Scientist: The target is a DUF2203 family protein.

Target sequence: MATPVDEVHARLPAIRVFTAAEADALVAPLEGIFARMDPKLARIRELRELVEDSEAYWGDDLALAPENDRENYARLLDDLDAARDELEADITDIRSLGAEPKDLHAGLVDFYARVNGNLAFLCWQRGEPRVAHWHTLEGGFAGRKPLEGPPKAEP

Starting binder: SILEELKFILQMLELLVFSDEALEYMKKAIDYVKKYSDNKEKVEELEKLYNEVIEKKNSKDGKIAGRMFYRKFKKLLKEIIEELEKQ

Predicted complex (target, then binder):
């Protein structure tokens, strides 16, 4: 039976391990991707609100709604699908850089890395000028720690 | 962490509707909650909702009916995540 360590090792060959400098080099491209995502997320939110309004109005009776209302609902779902396809291309771009998106709204991205020989995540949030934090695989964003503790990078 | 993974899945499910990708995220969420949640009853209900979404996917009015089960799936997954957060 596989252990948690075995599960991590099974994933390592498919996932790039980053230095802090390598991850820093991706901050500008990632900011660009998130900037492109902003209007797409806004449109998805708008379409979702229309879908949810229709669902709240009809409740369990949506299948019994007049044909025009059912057709309009189906069109909203089609529009939502198309908008999501555009967003998915940006998510794929994040992953093609070797980064792991963790929260699209907060702009959270992790990079596999080794910290003192142990596998961990370098952690970046959109708006931060560089990758300056890390956390254990289990600790997540809530448990992140600065890379540059006082004193920083001393020999 | 498992909670971060489940929350990202929930975020993706909020963005998706009736796609093969949405079904993949739903299955992934089920795999995680079966492994980590103690609430067997809710996990079994989550699986039932997933099967209902699959069943409705290809019918003439499947988008509408399947969307209702998809909403229920998302709501139940959110409840399970909230329970895991409190442990």
């Amino acid at each position: 039976m596989a252990t948690p360590v075995d599960e991590v090792h099974a994933r390592l060959p498919a996932i790039r391990v980053f230095t802090a400098a390598e991850a820093d080099a991706l901050v500008a491209p990632l900011e660009g991707i998130f900037a492109r995502m902003d209007p797409k997320l806004a449109r998805i939110r708008e379409l979702r609100e229309l879908v949810e309004d229709s669902e709240a109005y009809w409740g369990d009776d949506l299948a019994l709604a007049p044909e025009n209302d059912r057709e309009n609902y189906a069109r909203l779902l089609d529009d939502l699908d198309a908008a999501r396809d555009e967003l998915e291309a940006d998510i794929t771009d994040i992953r093609s850089l070797g980064a792991e998106p963790k929260d699209l709204h907060a702009g959270l991205v992790d990079f596999y890395a080794r910290v003192n020989g142990n596998l961990a995540f370098l952690c970046w949030q959109r708006g931060e000028p560089r990758v300056a934090h890390w956390h254990t695989l289990e600790g997540g964003f809530a448990g992140r720690k600065p890379l540059e503790g006082p004193p920083k990078a001393e020999p | 962490s498992i909670l971060e993974e489940l929350k990202f899945i929930l975020q993706m499910l909020e963005l998706l509707v009736f796609s093969d990708e949405a079904l993949e995220y739903m299955k992934k969420a089920i795999d995680y909650v079966k492994k980590y949640s103690d609430n067997k009853e809710k996990v079994e209900e989550l699986e039932k909702l997933y099967n209902e979404v699959i069943e409705k996917k290809n019918s003439k009015d499947g988008k509408i009916a399947g969307r209702m089960f998809y909403r229920k799936f998302k709501k139940l997954l959110k409840e399970i995540i909230e329970e895991l957060e409190k442990q």

Colleague: All structures and binding effects here are computed predictions, not measurements.

Scientist: The first design is F8D/L15Q, in the binder's first helix. F8 rests on target P101, K102 and L104, and L15 on L41, I44 and L87. What happens to the interaction?

Colleague: It is predicted to loosen greatly, with no reliable placement for the binder. Polar groups probably suit these largely greasy patches poorly, though neither replacement can be blamed individually.

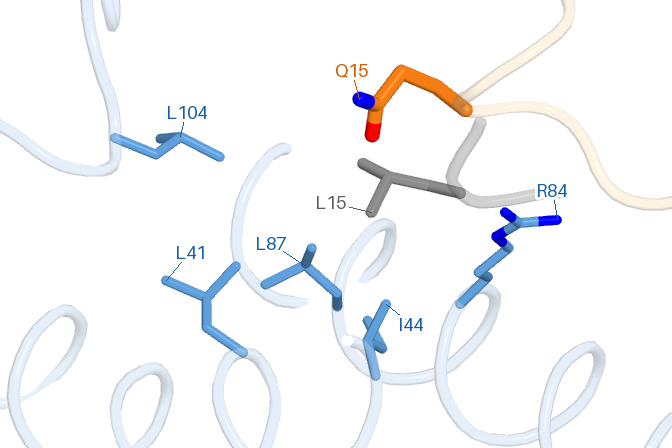
L15Q beside target L41, I44 and L87, with the old side chain gray, the new one orange and target residues blue. The close-ups each come from a single predicted structure, whose polar contacts are dashed; a bond that most other predictions lack is treated as absent in the text.

Scientist: Next is V17I/I64D. Loop residue V17 touches target D81, while I64, in the binder's fourth helix, lies against target L62 and Y73. How does it fare?

Colleague: About equally, by prediction, so the start remains the incumbent. I17 adds target R84, D64 finds no steady partner, and binder S1 and Q11 lose some contact. Gains may offset losses, but these replacements aren't separated.

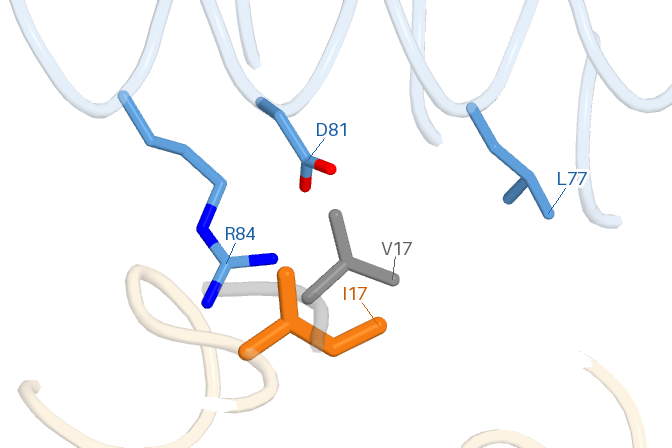
V17I with target L77, D81 and R84.

Scientist: Does L15M, at that patch of target L41, I44 and L87, help or hurt?

Colleague: It helps predicted binding and joins the incumbent. Methionine keeps I44 and L87 but drops L41. Its flexible, unbranched chain may settle more comfortably between these helical residues.

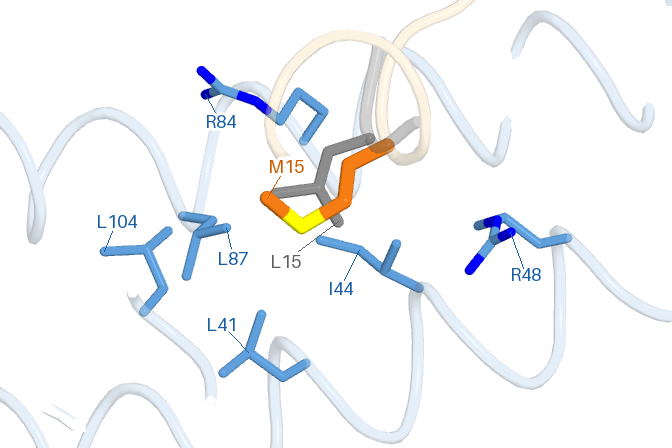
L15M with target L41, I44 and L87.

Scientist: E14, in the binder's first helix, forms a salt bridge and backbone hydrogen bond with target R48, but sits near acidic E52. Does E14K retain, exceed or fall short of the incumbent's binding?

Colleague: It falls short in the prediction. Lysine gains a backbone hydrogen bond with target R84, but puts positive charge beside R48, probably turning attraction into repulsion.

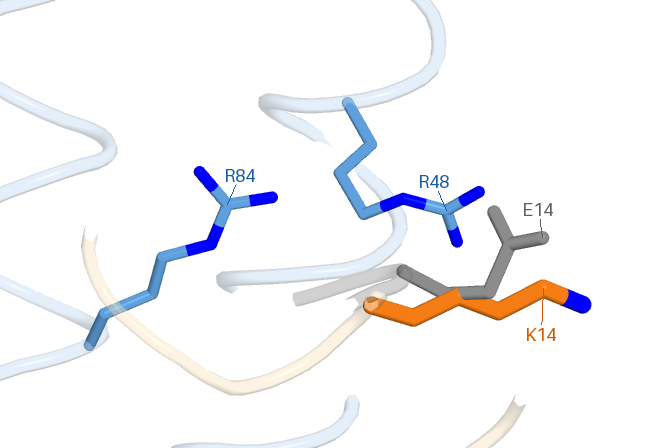
E14K with target R48 and R84.

Scientist: E21, in the binder's second helix, forms a salt bridge with target R84 and lies near E88. What does E21S do to the interaction?

Colleague: Nothing notable is predicted, and the incumbent stays. Serine only grazes both residues. Losing attraction to R84 may be balanced by relief from E88's like charge.

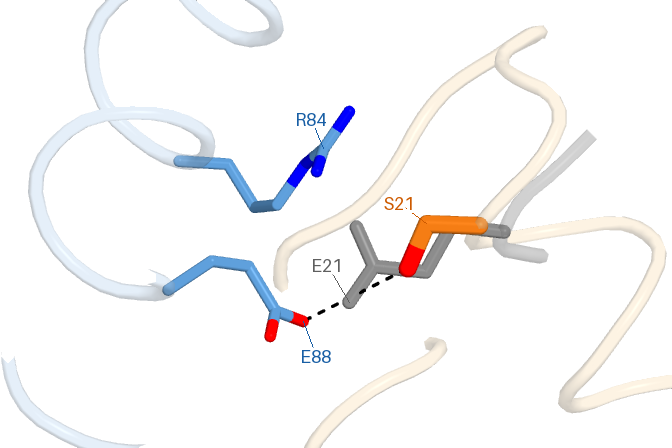
E21S with target R84 and E88.

Scientist: Q11, in the binder's first helix, hydrogen-bonds to target D103 and the L104 backbone, and also touches H105. How does Q11S compare?

Colleague: It is predicted to fare worse. Serine holds no lasting contact, presumably being too short to reach the partners of glutamine's amide.

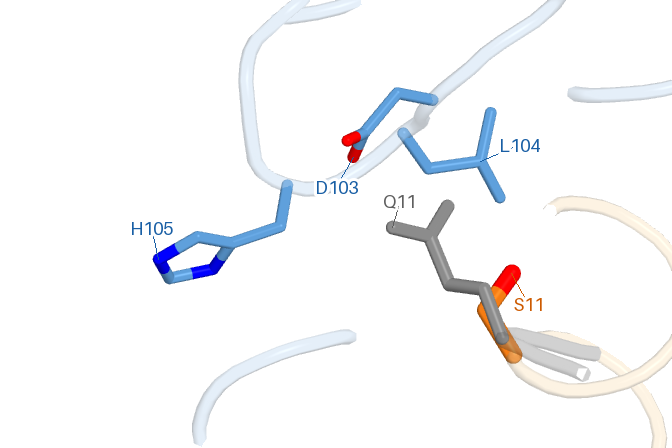
Q11S with target D103, L104 and H105.

Scientist: K63, in the binder's fourth helix, leans on target L77 and forms a salt bridge with D78. Is K63R a help or a hindrance?

Colleague: A predicted help, so the incumbent now carries L15M/K63R. Arginine keeps both contacts, and binder M68 comes to rest on target E55. The broader charged group may pair better with D78.

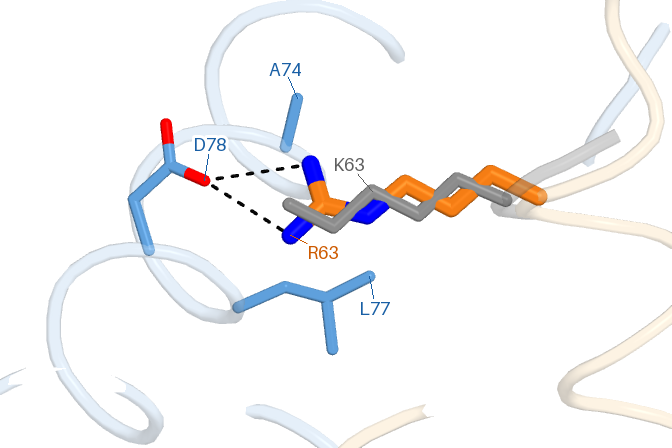
K63R with target A74, L77 and D78.

Scientist: M12, in the binder's first helix, nestles against target I91 and L104. Does M12I match the incumbent?

Colleague: Its predicted binding falls far short. Isoleucine hardly reaches either residue, and binder M68 leaves target E55. A shorter side chain branching near the backbone probably cannot span the gap.

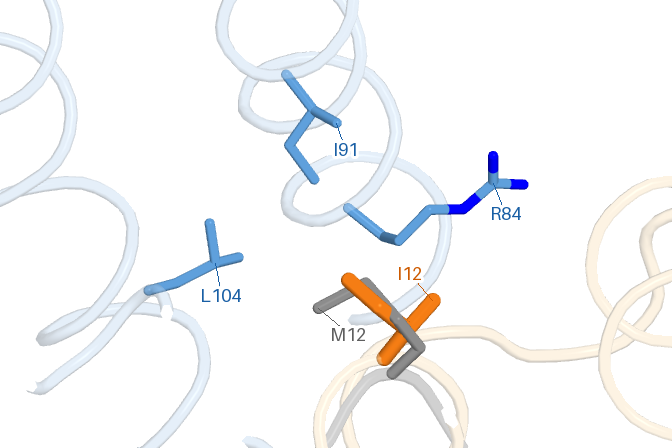
M12I with target R84, I91 and L104.

Scientist: Now E4D/F18M. E4, in the binder's first helix, touches target G140 and hydrogen-bonds to the F141 backbone, near acidic D110. Binder loop residue F18 has no steady partner. What is the effect?

Colleague: The modelled interaction tightens, and both replacements enter the incumbent. D4 keeps the same contacts and M18 remains unengaged, so the contacts don't explain the gain, and neither replacement can take sole credit.

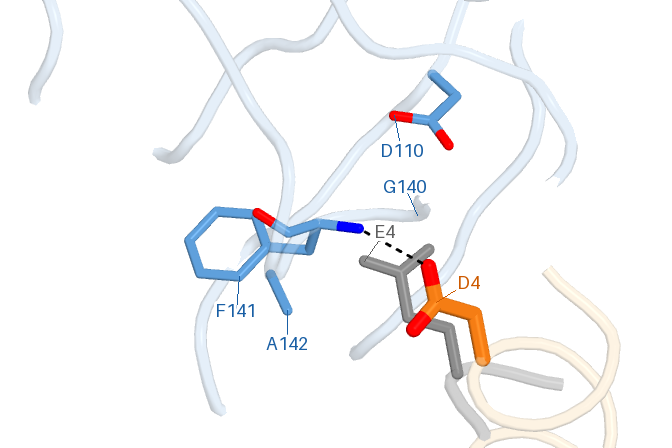
E4D with target D110, G140 and F141.

Scientist: Back at binder E21, beside target R84 and E88, how does E21K fare?

Colleague: Far worse, by prediction. Lysine finds no stable partner, even E88. Binder R67 shifts, losing its salt bridge with target E55 and touching G59 and L62, while binder M68 loses E55. Since serine is tolerated, the missing bridge to R84 seems insufficient explanation; repulsion from R84 may contribute.

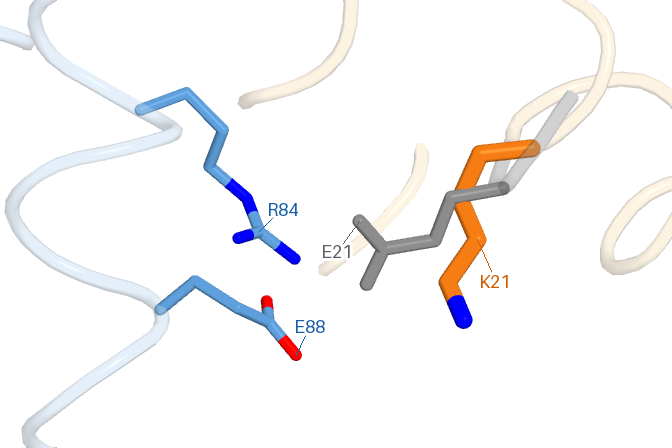
E21K with target R84 and E88.

Scientist: D61 sits in a binder loop without steady target contact. Does D61E help or hurt?

Colleague: Neither, computationally, so D61 stays. Binder R67 gains a hydrogen bond to target Y73, but E61 itself remains unengaged, which probably explains why the extra length matters little.

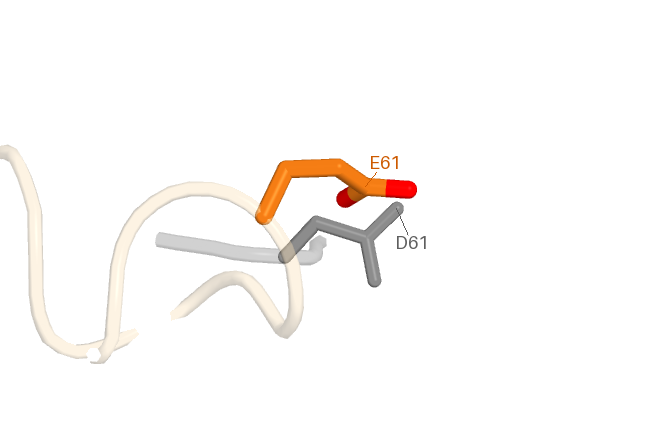
D61E, with no target residue near enough to draw.

Scientist: Binder loop residue L16 lies against target R84. Where does L16V stand relative to the incumbent?

Colleague: Far short in predicted binding. Valine still touches R84, but binder E14 loses its salt bridge and hydrogen bond with target R48, and binder M68 loses target E55. The shorter, branched side chain may alter how the loop seats its neighbours.

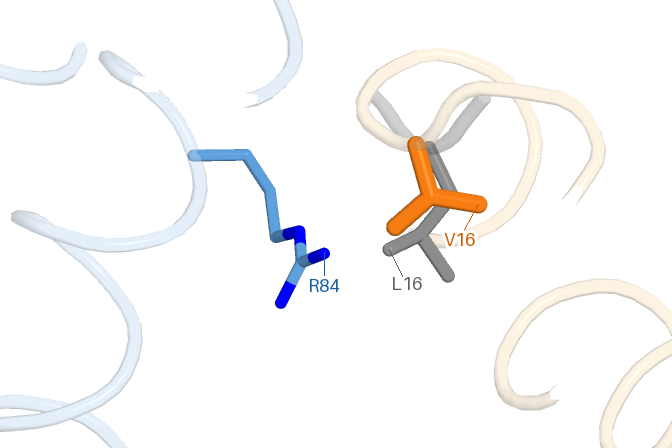
L16V with target R84.

Scientist: What does F8Y do where the binder's ring meets target P101, K102 and L104?

Colleague: The predicted interaction holds, and F8 stays. Tyrosine preserves that packing and adds a hydrogen bond to target R95, which may merely repay the cost of taking its hydroxyl out of water.

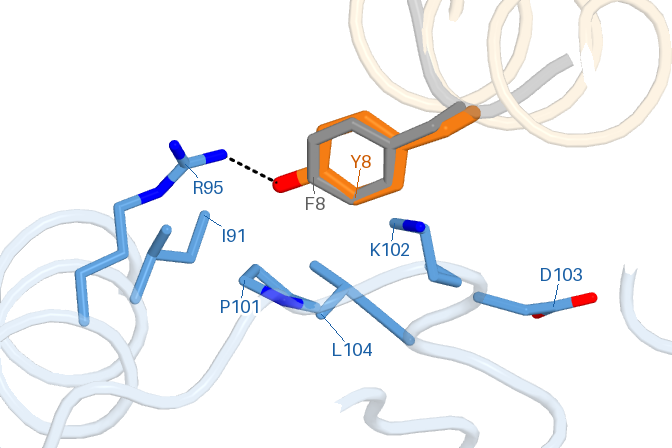
F8Y with target R95, P101, K102 and L104.

Scientist: Binder M15 fits against target I44 and L87. How does M15A fare?

Colleague: It is predicted to fare far worse. Alanine reaches only I44, and binder E14 loses its backbone hydrogen bond with target R48. A methyl group likely underfills the space that leucine or methionine occupies.

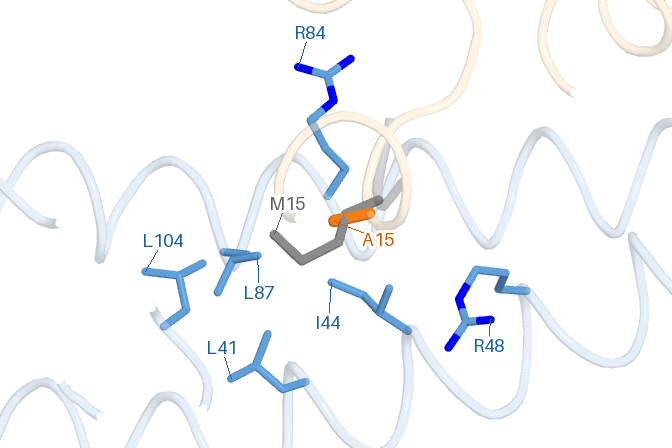
M15A with target I44, R48 and L87.

Scientist: And does E21A, at the binder's salt bridge with target R84, help or hurt?

Colleague: It hurts predicted binding, so E21 stays. Alanine makes no steady contact. Serine's hydroxyl may preserve a useful polar character that alanine lacks, but the contacts don't settle that difference.

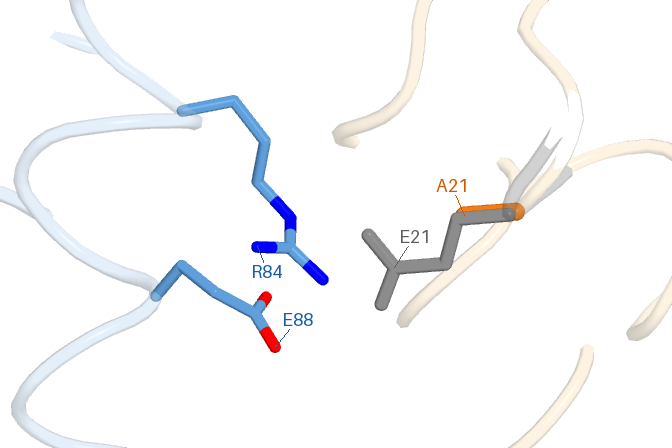
E21A with target R84 and E88.

Scientist: Which design is best overall?

Colleague: E4D/L15M/F18M/K63R, predicted to bind far better than the start, with a confidently modelled interface.

Final binder: SILDELKFILQMLEMLVMSDEALEYMKKAIDYVKKYSDNKEKVEELEKLYNEVIEKKNSKDGRIAGRMFYRKFKKLLKEIIEELEKQ

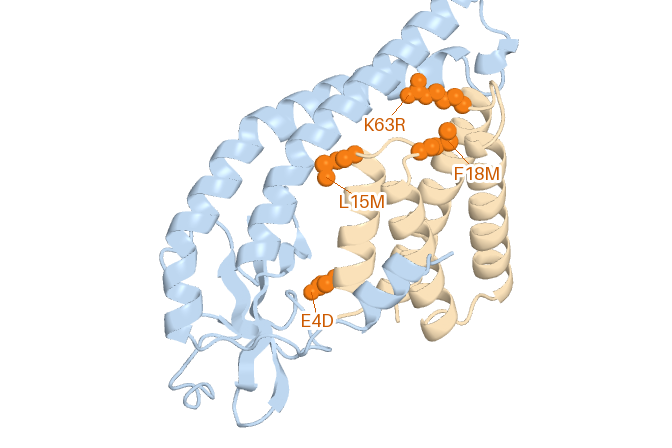
The final complex, with the target pale blue, the binder pale orange and side chains differing from the start as orange spheres.

Scientist: What does this target want from a binder?

Colleague: The predictions favor long nonpolar side chains along the binder's first helix and following loop: methionine at 15 against target I44 and L87, methionine over isoleucine at 12, and leucine over valine at 16. Either phenylalanine or tyrosine suits 8, against target P101, K102 and L104.

Among polar binder residues, they favor glutamine at 11 for target D103 and the L104 backbone, glutamate at 14 for R48, glutamate or serine at 21 near R84, and arginine at 63 for D78. Binder D4 and M18 are supported only as a pair. The fourth helix also meets target E55 and Y73 through positions 64, 67, 68 and 71, though none is varied alone.

They disfavor shortening binder positions 11, 12 or 16, alanine at 15 or 21, making 8 and 15 polar together, and placing lysine at 14 or 21 beside the target's arginines.